# Substitutions in a nanobody against a bacterial YdhG-like domain

The nanobody covers a patch of β-strands and neighboring loops on a bacterial YdhG-like domain-containing protein. This surface mixes aromatic and aliphatic side chains with polar groups that can form hydrogen bonds.

Target sequence: MAEHKWHEEFAALKKIVLSAHLTEETKWGCACFTYNDQNVVLIHGFKEYCALLFFKGSIMHDPENILVQQTANVQAGRQLRFTGLAEIKKQAKVIKDYVEEAIRVEKSGAKVEFKDTNDFPMADEFLQKLDEHPALAEAFYALTPGRQRGYLLHFSSAKQSKTRESRVEKCMPQILAGKGLDD

Starting nanobody (VHH): QVQLAESGGGLVQAGGSLRLSCAASGRSIEEMFVGWFRQAPGKERDFVAGISGEFGSTYYADSVKGRFTITRDNYKNTLYLQMDSLKPEDTAVYYCKGEYLNYDTLKGFEVWGQGTLVTVSS

A model of the two together, with the target as the first chain:
């Protein structure tokens, strides 16, 4: 059995989150915590940190200024990030306060307002391909705004230029076929 | 578009072995939770085994622990289920499932394959 890198950290985070009266479910292979069937927060591990991801993090009060926007393109989600068990235990009160704030936001009925496609940055690698391939540009701008945003986010979310270029090249056939990223 | 295609089903004697494959296209299997489910006649679809995204943690239903092994080949973008010590109660249509979350939009998705029949005779 492969060892789970963040096993102890996940257990500690779960204990804190459950103390706030959320319902635990498994979604996307992750522990996901809901209020009235709405996703509030989930626990996820990355190579360099583990995180609580708040689904409406952008509209949560952040008095400790510790919510992290994973990339400039992430509109709603925000993370609390941790690199070890000791850090989680030391910050348990703060973590619970943030979980309670997330619940307050959900109870309020507040919704995150998303920017339209024109406000999304375009990766340079994609812009270059559009400039090189008029048919690709025609196909991309014929897609619905939601499909356009999906591709723009997919390309821009990669931190390395080589990865962004690879993602663009792999997606060109789908774009030319008039399909979205997840179609 | 994400698509999953199962293969490798068939007829096998009790105590025998079989290996199922699930070829994924449209998305890397490292970016999904992927797994196997099975549906016996007249029953609901039950979880069999799963493997999580980047870390590759594996999960098994109690009924198959020690007999089934889930693996993936990220180069071939393919999920496998090695089924050993097969029993007649393992007879079912086996489905490959992928689940993923778009972290930028926070929308979740799931996709299923067409299924492959496994019949275990006594």
């Amino acid at each position: 059995m492969a060892e789970h890198k963040w096993h102890e950290e996940f257990a500690a985070l779960k204990k804190i989150v459950l103390s706030a009266h959320l319902t635990e479910e498994t979604k996307w292979g992750c522990a996901c915590f809901t209020y009235n069937d709405q996703n509030v927060v989930l626990i996820h591990g990355f190579k360099e940190y583990c995180a609580l991801l708040f689904f409406k993090g952008s509209i949560m009060h952040d008095p400790e200024n510790i919510l992290v926007q994973q990339t400039a393109n992430v509109q709603a989600g925000r993370q609390l990030r941790f690199t070890g068990l000791a850090e989680i235990k030391k910050q348990a009160k703060v973590i619970k306060d943030y979980v309670e704030e997330a619940i307050r936001v959900e109870k309020s009925g507040a919704k995150v307002e998303f920017k339209d496609t024109n406000d999304f940055p375009m990766a340079d690698e994609f812009l270059q391909k559009l400039d090189e391939h008029p048919a690709l540009a025609e196909a991309f701008y014929a897609l619905t705004p939601g499909r356009q945003r999906g591709y723009l986010l997919h390309f821009s979310s990669a931190k390395q230029s080589k990865t962004r270029e690879s993602r663009v090249e792999k997606c060109m056939p789908q774009i030319l076929a008039g399909k979205g990223l997840d179609d | 578009q994400v698509q999953l295609a199962e293969s490798g089903g068939g007829l096998v004697q009790a105590g025998g072995s079989l290996r199922l494959s699930c070829a994924a296209s449209g998305r890397s299997i490292e970016e999904m939770f992927v797994g196997w489910f099975r549906q016996a006649p007249g029953k609901e679809r039950d979880f069999v085994a799963g493997i999580s995204g980047e870390f590759g943690s594996t999960y098994y239903a109690d009924s198959v622990k020690g007999r089934f092994t889930i693996t993936r080949d990220n180069y071939k973008n393919t999920l496998y289920l090695q089924m050993d010590s097969l029993k007649p109660e393992d007879t079912a249509v086996y489905y490959c499932k992928g689940e993923y979350l778009n972290y930028d939009t926070l929308k979740g998705f799931e996709v299923w394959g067409q299924g492959t029949l496994v019949t275990v005779s006594s």

Every structure and outcome here is a computer prediction, unconfirmed by experiment. Residues are numbered sequentially along each chain, not by an antibody scheme. Each candidate is made from and compared with the parent, the best design so far.

## 1. Gly108→Gln

Gly108→Gln, in CDR3, is computed to be unfavorable. The glycine only grazes target Trp28, and with glutamine the nanobody has no reliable placement. So slight a contact explains little, though the loop may need glycine's flexibility or small size.

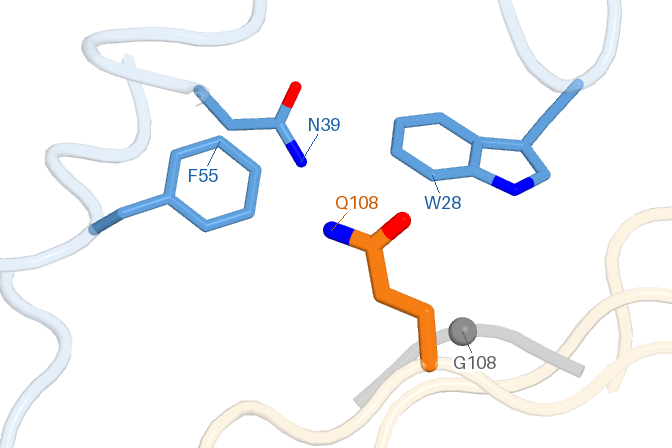
Gly108→Gln near target Trp28, Asn39 and Phe55, with the old side chain gray, the new one orange and target residues blue. Each close-up shows one of several predicted models, with close polar atoms joined by dashes; the text counts only contacts that most of the models share.

## 2. Gly26→Ser/Glu99→Asn

With Gly26→Ser in CDR1 and Glu99→Asn in CDR3, the candidate is less likely to bind, by the model. Gly26 has no consistent target contact, whereas Glu99 lies against target Trp28 and hydrogen-bonds to its backbone. The new complex is uncertain. The shorter asparagine may not reach that backbone, but its effect cannot be separated from the serine's.

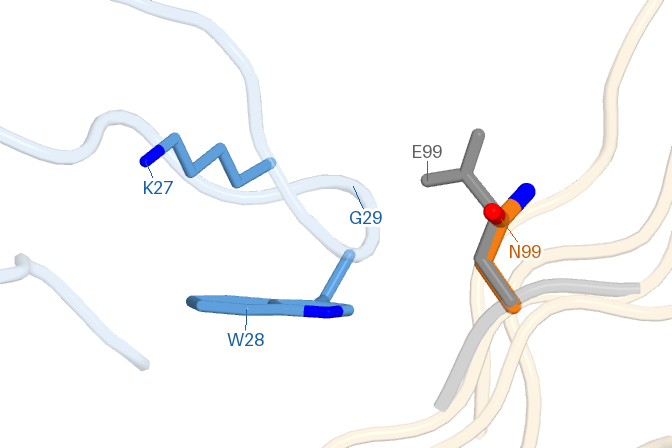
Glu99→Asn, overlaid on the parent's pose, with target Lys27, Trp28 and Gly29.

## 3. Glu31→Gly/Phe109→Ala

Glu31→Gly in CDR1 with Phe109→Ala in CDR3 is computed to be about neutral. Glu31 has no steady partner, and the glycine only brushes target Trp28, Cys30 and His44. Either residue at 109 skims target Trp28. The pose shifts: binder Leu101 gains target Phe55 and binder Tyr103 gains target Gln70, while binder Leu106 loses target Leu53. These changes may offset one another, and the parent is kept.

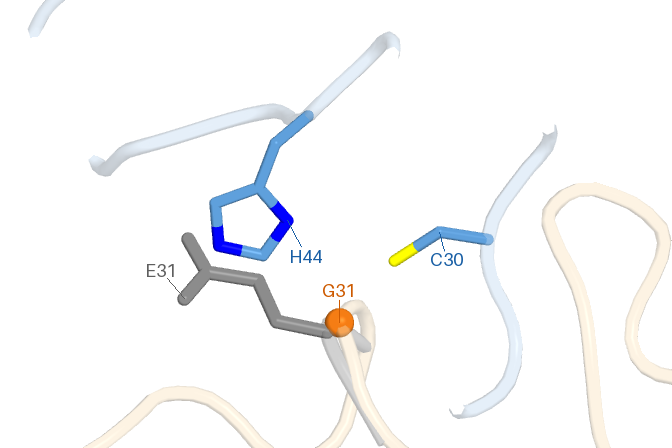
Glu31→Gly, with the parent overlaid on the new pose, beside target Cys30 and His44.

## 4. Tyr103→Gln

By the model, Tyr103→Gln in CDR3 makes binding less likely. The tyrosine hydrogen-bonds to target His44 and rests against both it and target Leu53. The glutamine variant cannot be placed with confidence. Glutamine can also form hydrogen bonds, so polarity alone seems insufficient here, and its flexible chain may fit the nonpolar surface poorly.

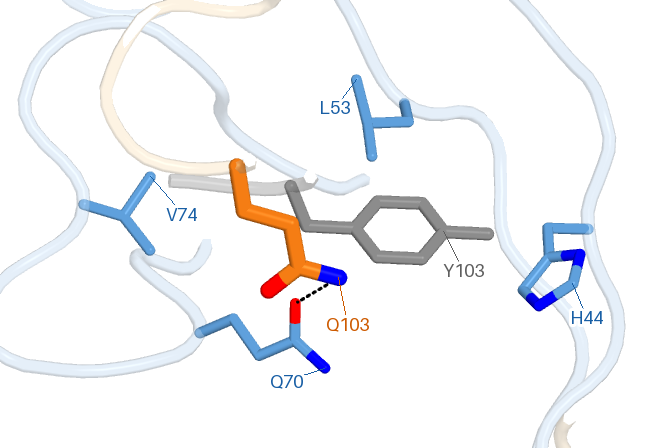
Tyr103→Gln among target His44, Leu53, Gln70 and Val74.

## 5. Leu101→Ala/Asp104→Tyr

The CDR3 pair Leu101→Ala/Asp104→Tyr is computed to be unfavorable. In the parent, Leu101 meets target Trp28 and Asp104 meets target Val74, while the candidate has no dependable pose. Alanine may give up hydrophobic contact with the indole ring, or tyrosine may crowd the target loop.

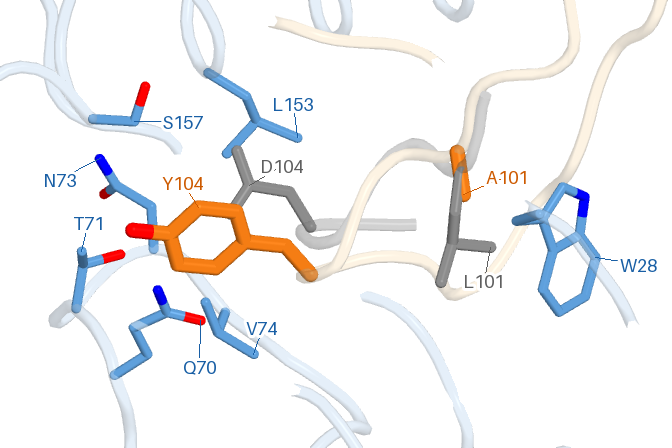
Leu101→Ala/Asp104→Tyr, overlaid on the parent's pose, with target residues including Trp28, Asn73 and Val74.

## 6. Phe33→Pro/Tyr103→Asn

Combining Phe33→Pro in CDR1 with Tyr103→Asn in CDR3 leaves the nanobody less likely to bind, by the model. Phe33 covers target Trp28 and Gly29, and Tyr103 engages target His44 and Leu53. Without the two rings, the placement is unresolved. Lost packing at either site could be responsible, as could proline's restriction of the backbone.

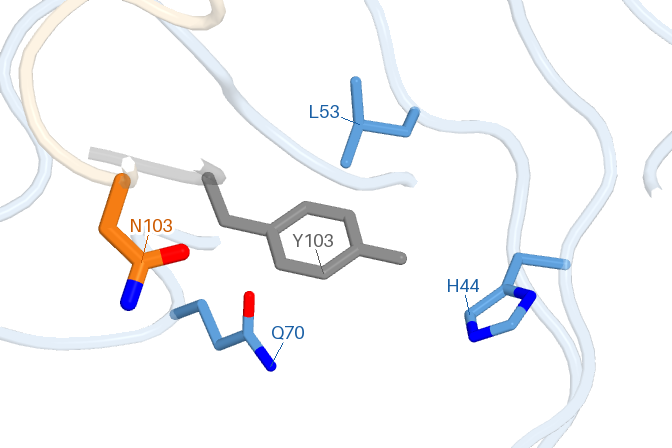
Tyr103→Asn with target His44, Leu53 and Gln70.

## 7. Leu101→Met

Leu101→Met, in CDR3, is computed to be unfavorable. Leucine sits against target Trp28, and methionine yields no trustworthy complex. Both are hydrophobic and similar in size, which suggests that leucine's branched, less flexible shape matters.

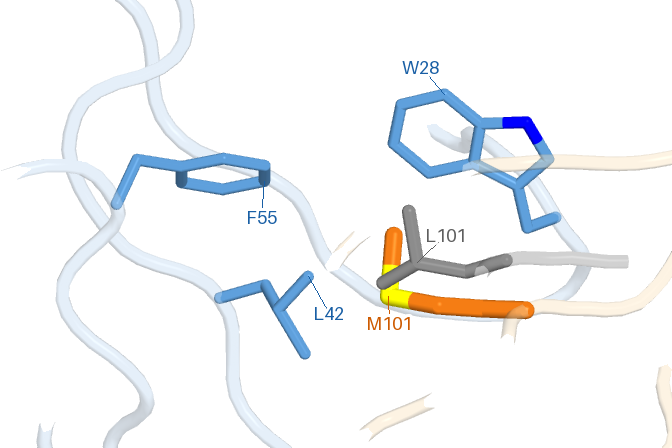
Leu101→Met near target Trp28, Leu42 and Phe55.

## 8. Glu54→Asp/Asp104→Glu

With Glu54→Asp in CDR2 and Asp104→Glu in CDR3, the candidate is more likely to bind, by the model. Glu54 lies against target Lys47, whereas the shorter aspartate just reaches target Gly45. At binder position 104, the longer glutamate exchanges target Val74 for Asn73. Both charges are preserved, so side-chain reach may be what counts, although the contacts do not show which substitution helps. This candidate becomes the parent.

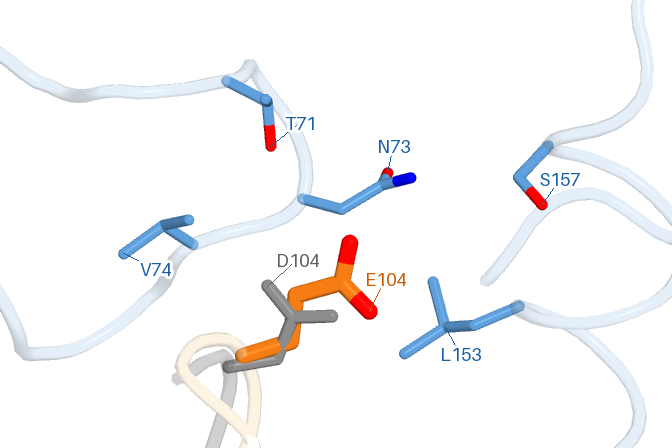
Asp104→Glu with target residues including Thr71, Asn73 and Val74.

## 9. Glu99→Phe/Tyr103→Ser

Glu99→Phe/Tyr103→Ser, both in CDR3, is computed to be strongly unfavorable. In this parent, Glu99 contacts target Trp28, and Tyr103 keeps its hydrogen bond to target His44 and its packing with His44 and Leu53. No credible pose emerges for the candidate. Phenylalanine may be too bulky beside the tryptophan, and serine offers a hydroxyl with very little nonpolar surface. Either could contribute.

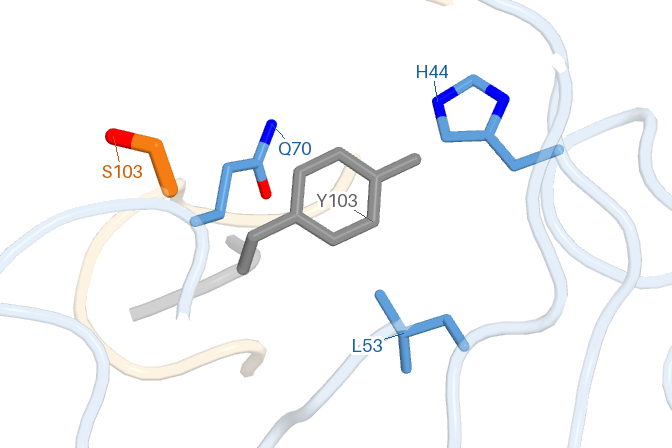
Tyr103→Ser, overlaid on the parent's pose, with target His44, Leu53 and Gln70.

## 10. Phe55→Trp/Leu106→Trp

By the model, binder Phe55→Trp in CDR2 with Leu106→Trp in CDR3 makes binding far less likely. The binder's Phe55 nestles against target His4, Trp6, Gly45 and Phe46, while Leu106 touches the target's own Phe55. The candidate's position on the target is uncertain. One or both sites may lack room for an indole ring.

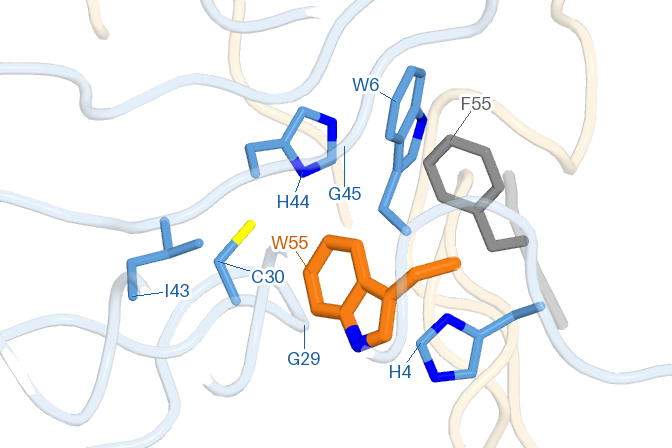
Binder Phe55→Trp with target residues including His4, Trp6, His44 and Gly45.

## 11. Phe55→Tyr/Tyr100→Asn

Binder Phe55→Tyr in CDR2 with Tyr100→Asn in CDR3 is computed to be unfavorable. The new tyrosine keeps the contacts with target His4, Trp6, Gly45 and Phe46, and binder residue 100 stays at the edge of target Trp28. The contacts therefore do not explain the result. Partial burial of the added hydroxyl, or loss of the ring's support within CDR3, is possible.

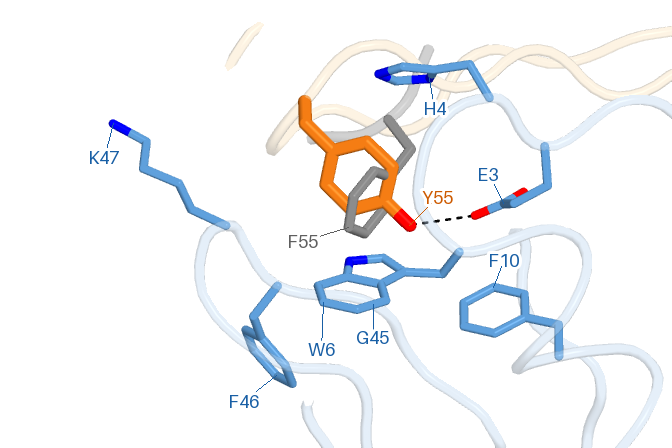
Binder Phe55→Tyr with target residues including His4, Trp6, Gly45 and Phe46.

## 12. Thr105→Gly

A nanobody carrying Thr105→Gly in CDR3 is much less likely to bind, by the model. Threonine makes only a glancing contact with target Phe114, yet the glycine variant has no reliable pose. The cause may lie within the binder, where glycine could loosen the loop that presents residues 103 and 106.

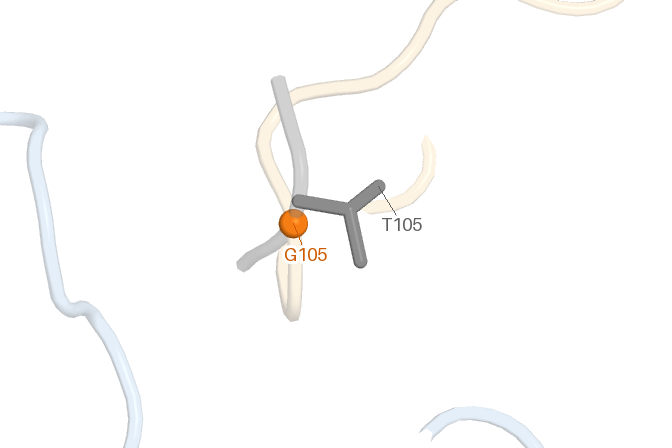
Thr105→Gly, overlaid on the parent's pose, with no target residue close enough to draw.

## 13. Phe33→Tyr/Leu106→Phe

Together, Phe33→Tyr in CDR1 and Leu106→Phe in CDR3 are computed to be strongly unfavorable. Phe33 rests on target Trp28 and Gly29, and Leu106 on target Phe55. The new contacts cannot be assigned with confidence. As in candidate 10, an aromatic ring at binder position 106 may be too large, but neither candidate tests this alone.

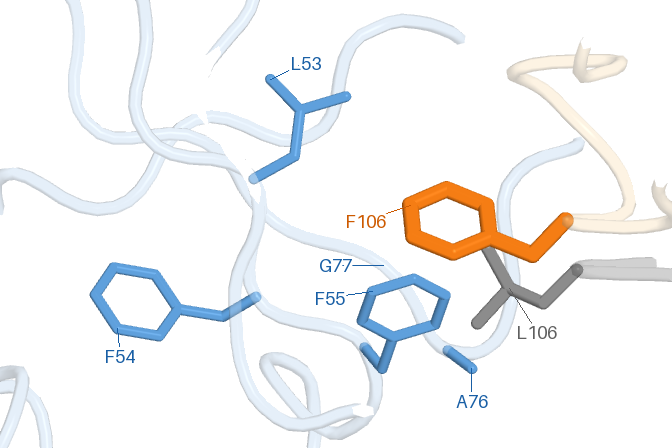
Leu106→Phe with target residues including Leu53, Phe55, Ala76 and Gly77.

## 14. Glu31→Asn

Glu31→Asn, in CDR1, is computed to be favorable. The glutamate has no stable partner, whereas asparagine hydrogen-bonds to target Asp124. A neutral amide can donate a hydrogen bond to a carboxylate that glutamate would repel. Glycine also removes the charge, with no net gain in candidate 3, so the amide itself may matter, although that candidate carries a second substitution.

The pose also moves. Binder Gln1 gains a backbone hydrogen bond to target Ser156, and binder Ser25 and Ser52 meet target Lys159 and Gly29, respectively. Binder Phe33 leaves target Gly29, and binder Phe55 leaves target Trp6 and Gly45. Asn31 joins Asp54 and Glu104 in the new parent.

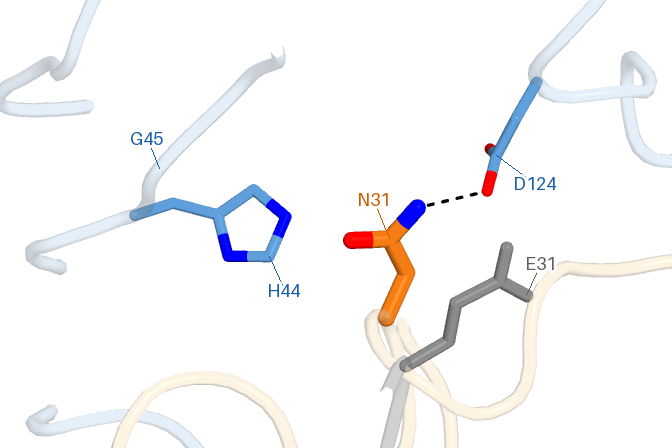
Glu31→Asn with target His44, Gly45 and Asp124.

## 15. Phe33→Val/Tyr100→Val

With Phe33→Val in CDR1 and Tyr100→Val in CDR3, binding is far less likely, by the model. The parent's Phe33 lies on target Trp28 and its Tyr100 on target Pro121. The candidate finds no convincing placement. Aromatic rings offer broad faces to tryptophan and proline, and valine may be too short to replace one or both.

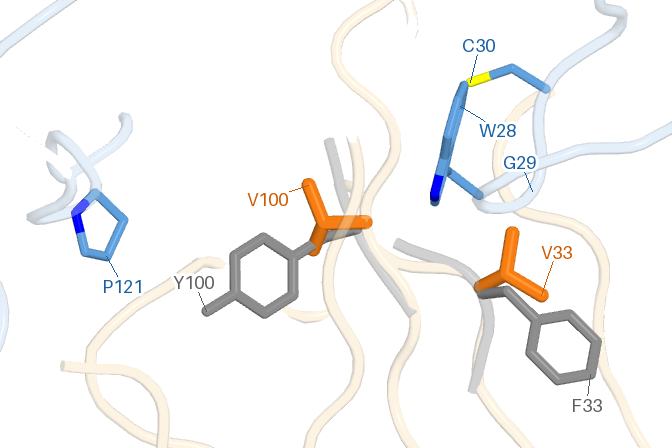
Phe33→Val/Tyr100→Val, overlaid on the parent's pose, with target Trp28, Gly29, Cys30 and Pro121.

## 16. Tyr103→Thr/Phe109→Leu

The CDR3 pair Tyr103→Thr/Phe109→Leu is computed to be strongly favorable. Tyr103 hydrogen-bonds to target His44 and contacts both it and Phe46. Threonine fits against target His44, Phe46 and Leu53, and hydrogen-bonds to target Gln70 instead. Phe109 lightly touches target Trp28 and Asp119, while the leucine has no consistent contact.

The nanobody repositions. Binder Arg27 now hydrogen-bonds to target His44, and binder Glu30 lies against target His4 and bonds to the backbone of target Lys5. The links from binder Gln1, Ser25 and Asn31 to target Ser156, Lys159 and Asp124 disappear.

Threonine's methyl and hydroxyl groups may suit this partly polar site, and its small size may permit the new pose. Leu109 could also help by reshaping the loop, so the credit belongs to the pair. Both are carried forward.

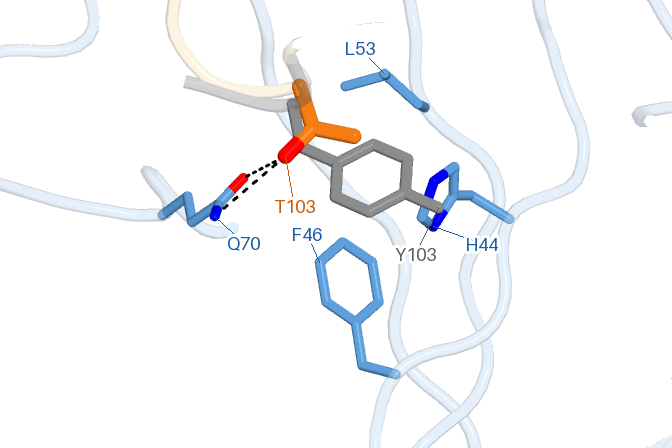
Tyr103→Thr, with the parent overlaid on the new pose, among target His44, Phe46, Leu53 and Gln70.

## 17. Met32→Leu/Thr103→Val

By the model, Met32→Leu in CDR1 with Thr103→Val in CDR3 makes the nanobody far less likely to bind. Met32 only skirts target Trp28 and Gly29, while Thr103 contacts target His44, Phe46 and Leu53 and bonds to target Gln70. The candidate's pose is unresolved. Valine has threonine's shape without its hydroxyl, so losing that hydrogen bond is a plausible cause, though Leu32 may contribute.

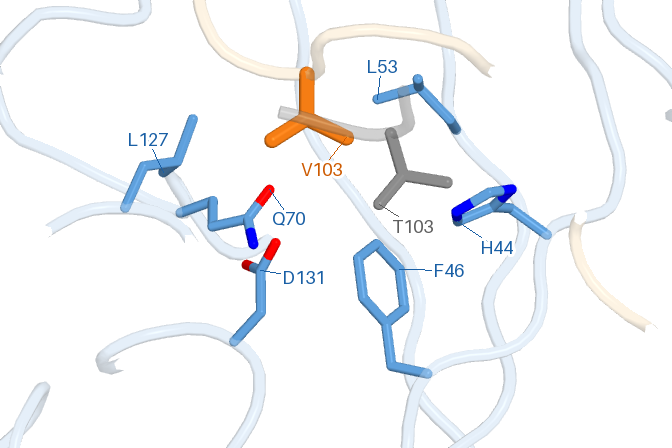
Thr103→Val with target residues including His44, Phe46, Leu53 and Gln70.

## The resulting design

Candidate 16 is the best overall, carrying Glu31→Asn/Glu54→Asp/Tyr103→Thr/Asp104→Glu/Phe109→Leu. By the model, it is far more likely to bind than the starting nanobody, and its interface is predicted with confidence.

Final sequence: QVQLAESGGGLVQAGGSLRLSCAASGRSIENMFVGWFRQAPGKERDFVAGISGDFGSTYYADSVKGRFTITRDNYKNTLYLQMDSLKPEDTAVYYCKGEYLNTETLKGLEVWGQGTLVTVSS

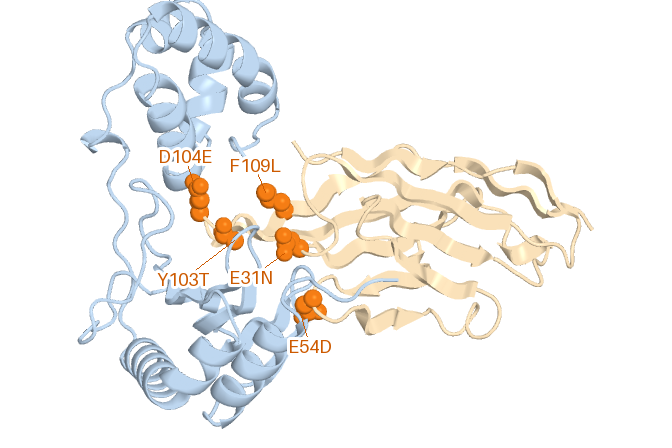
The whole final complex, with the target pale blue, the binder pale orange and side chains that differ from the start as orange spheres.

## What this target wants from a binder

The predictions favor well-fitted hydrophobic side chains over the target's Trp28 and nearby strands. Binder Phe33 and Leu101 both meet that tryptophan, Leu101 also reaches target Leu42, and binder Leu106 covers target Leu53 and Phe55. At binder position 103, they favor a side chain that both packs and hydrogen-bonds, with threonine, accompanied by Leu109, faring best.

Around this core, the favored design is largely polar. In CDR1, Arg27 and Asn31 engage target His44, and Glu30 engages target His4 and Lys5. Binder Asp54 hydrogen-bonds to the backbone of target Gly29 and Ala31, framework Asn74 bonds to the backbone of target Ala2, and binder Glu104 rests on target Val74. Binder Phe55 adds an aromatic contact with the target's helical His7, Phe10, Ala11 and Lys14.

Single substitutions argue against methionine at binder position 101, glutamine at 103 or 108, and glycine at 105. Paired substitutions suggest, less firmly, keeping Phe33, Phe55, Glu99 and Tyr100 and avoiding aromatic rings at 106. The predictions favor retaining binder Thr105 and Gly108 despite their minimal target contact, perhaps because they shape CDR3.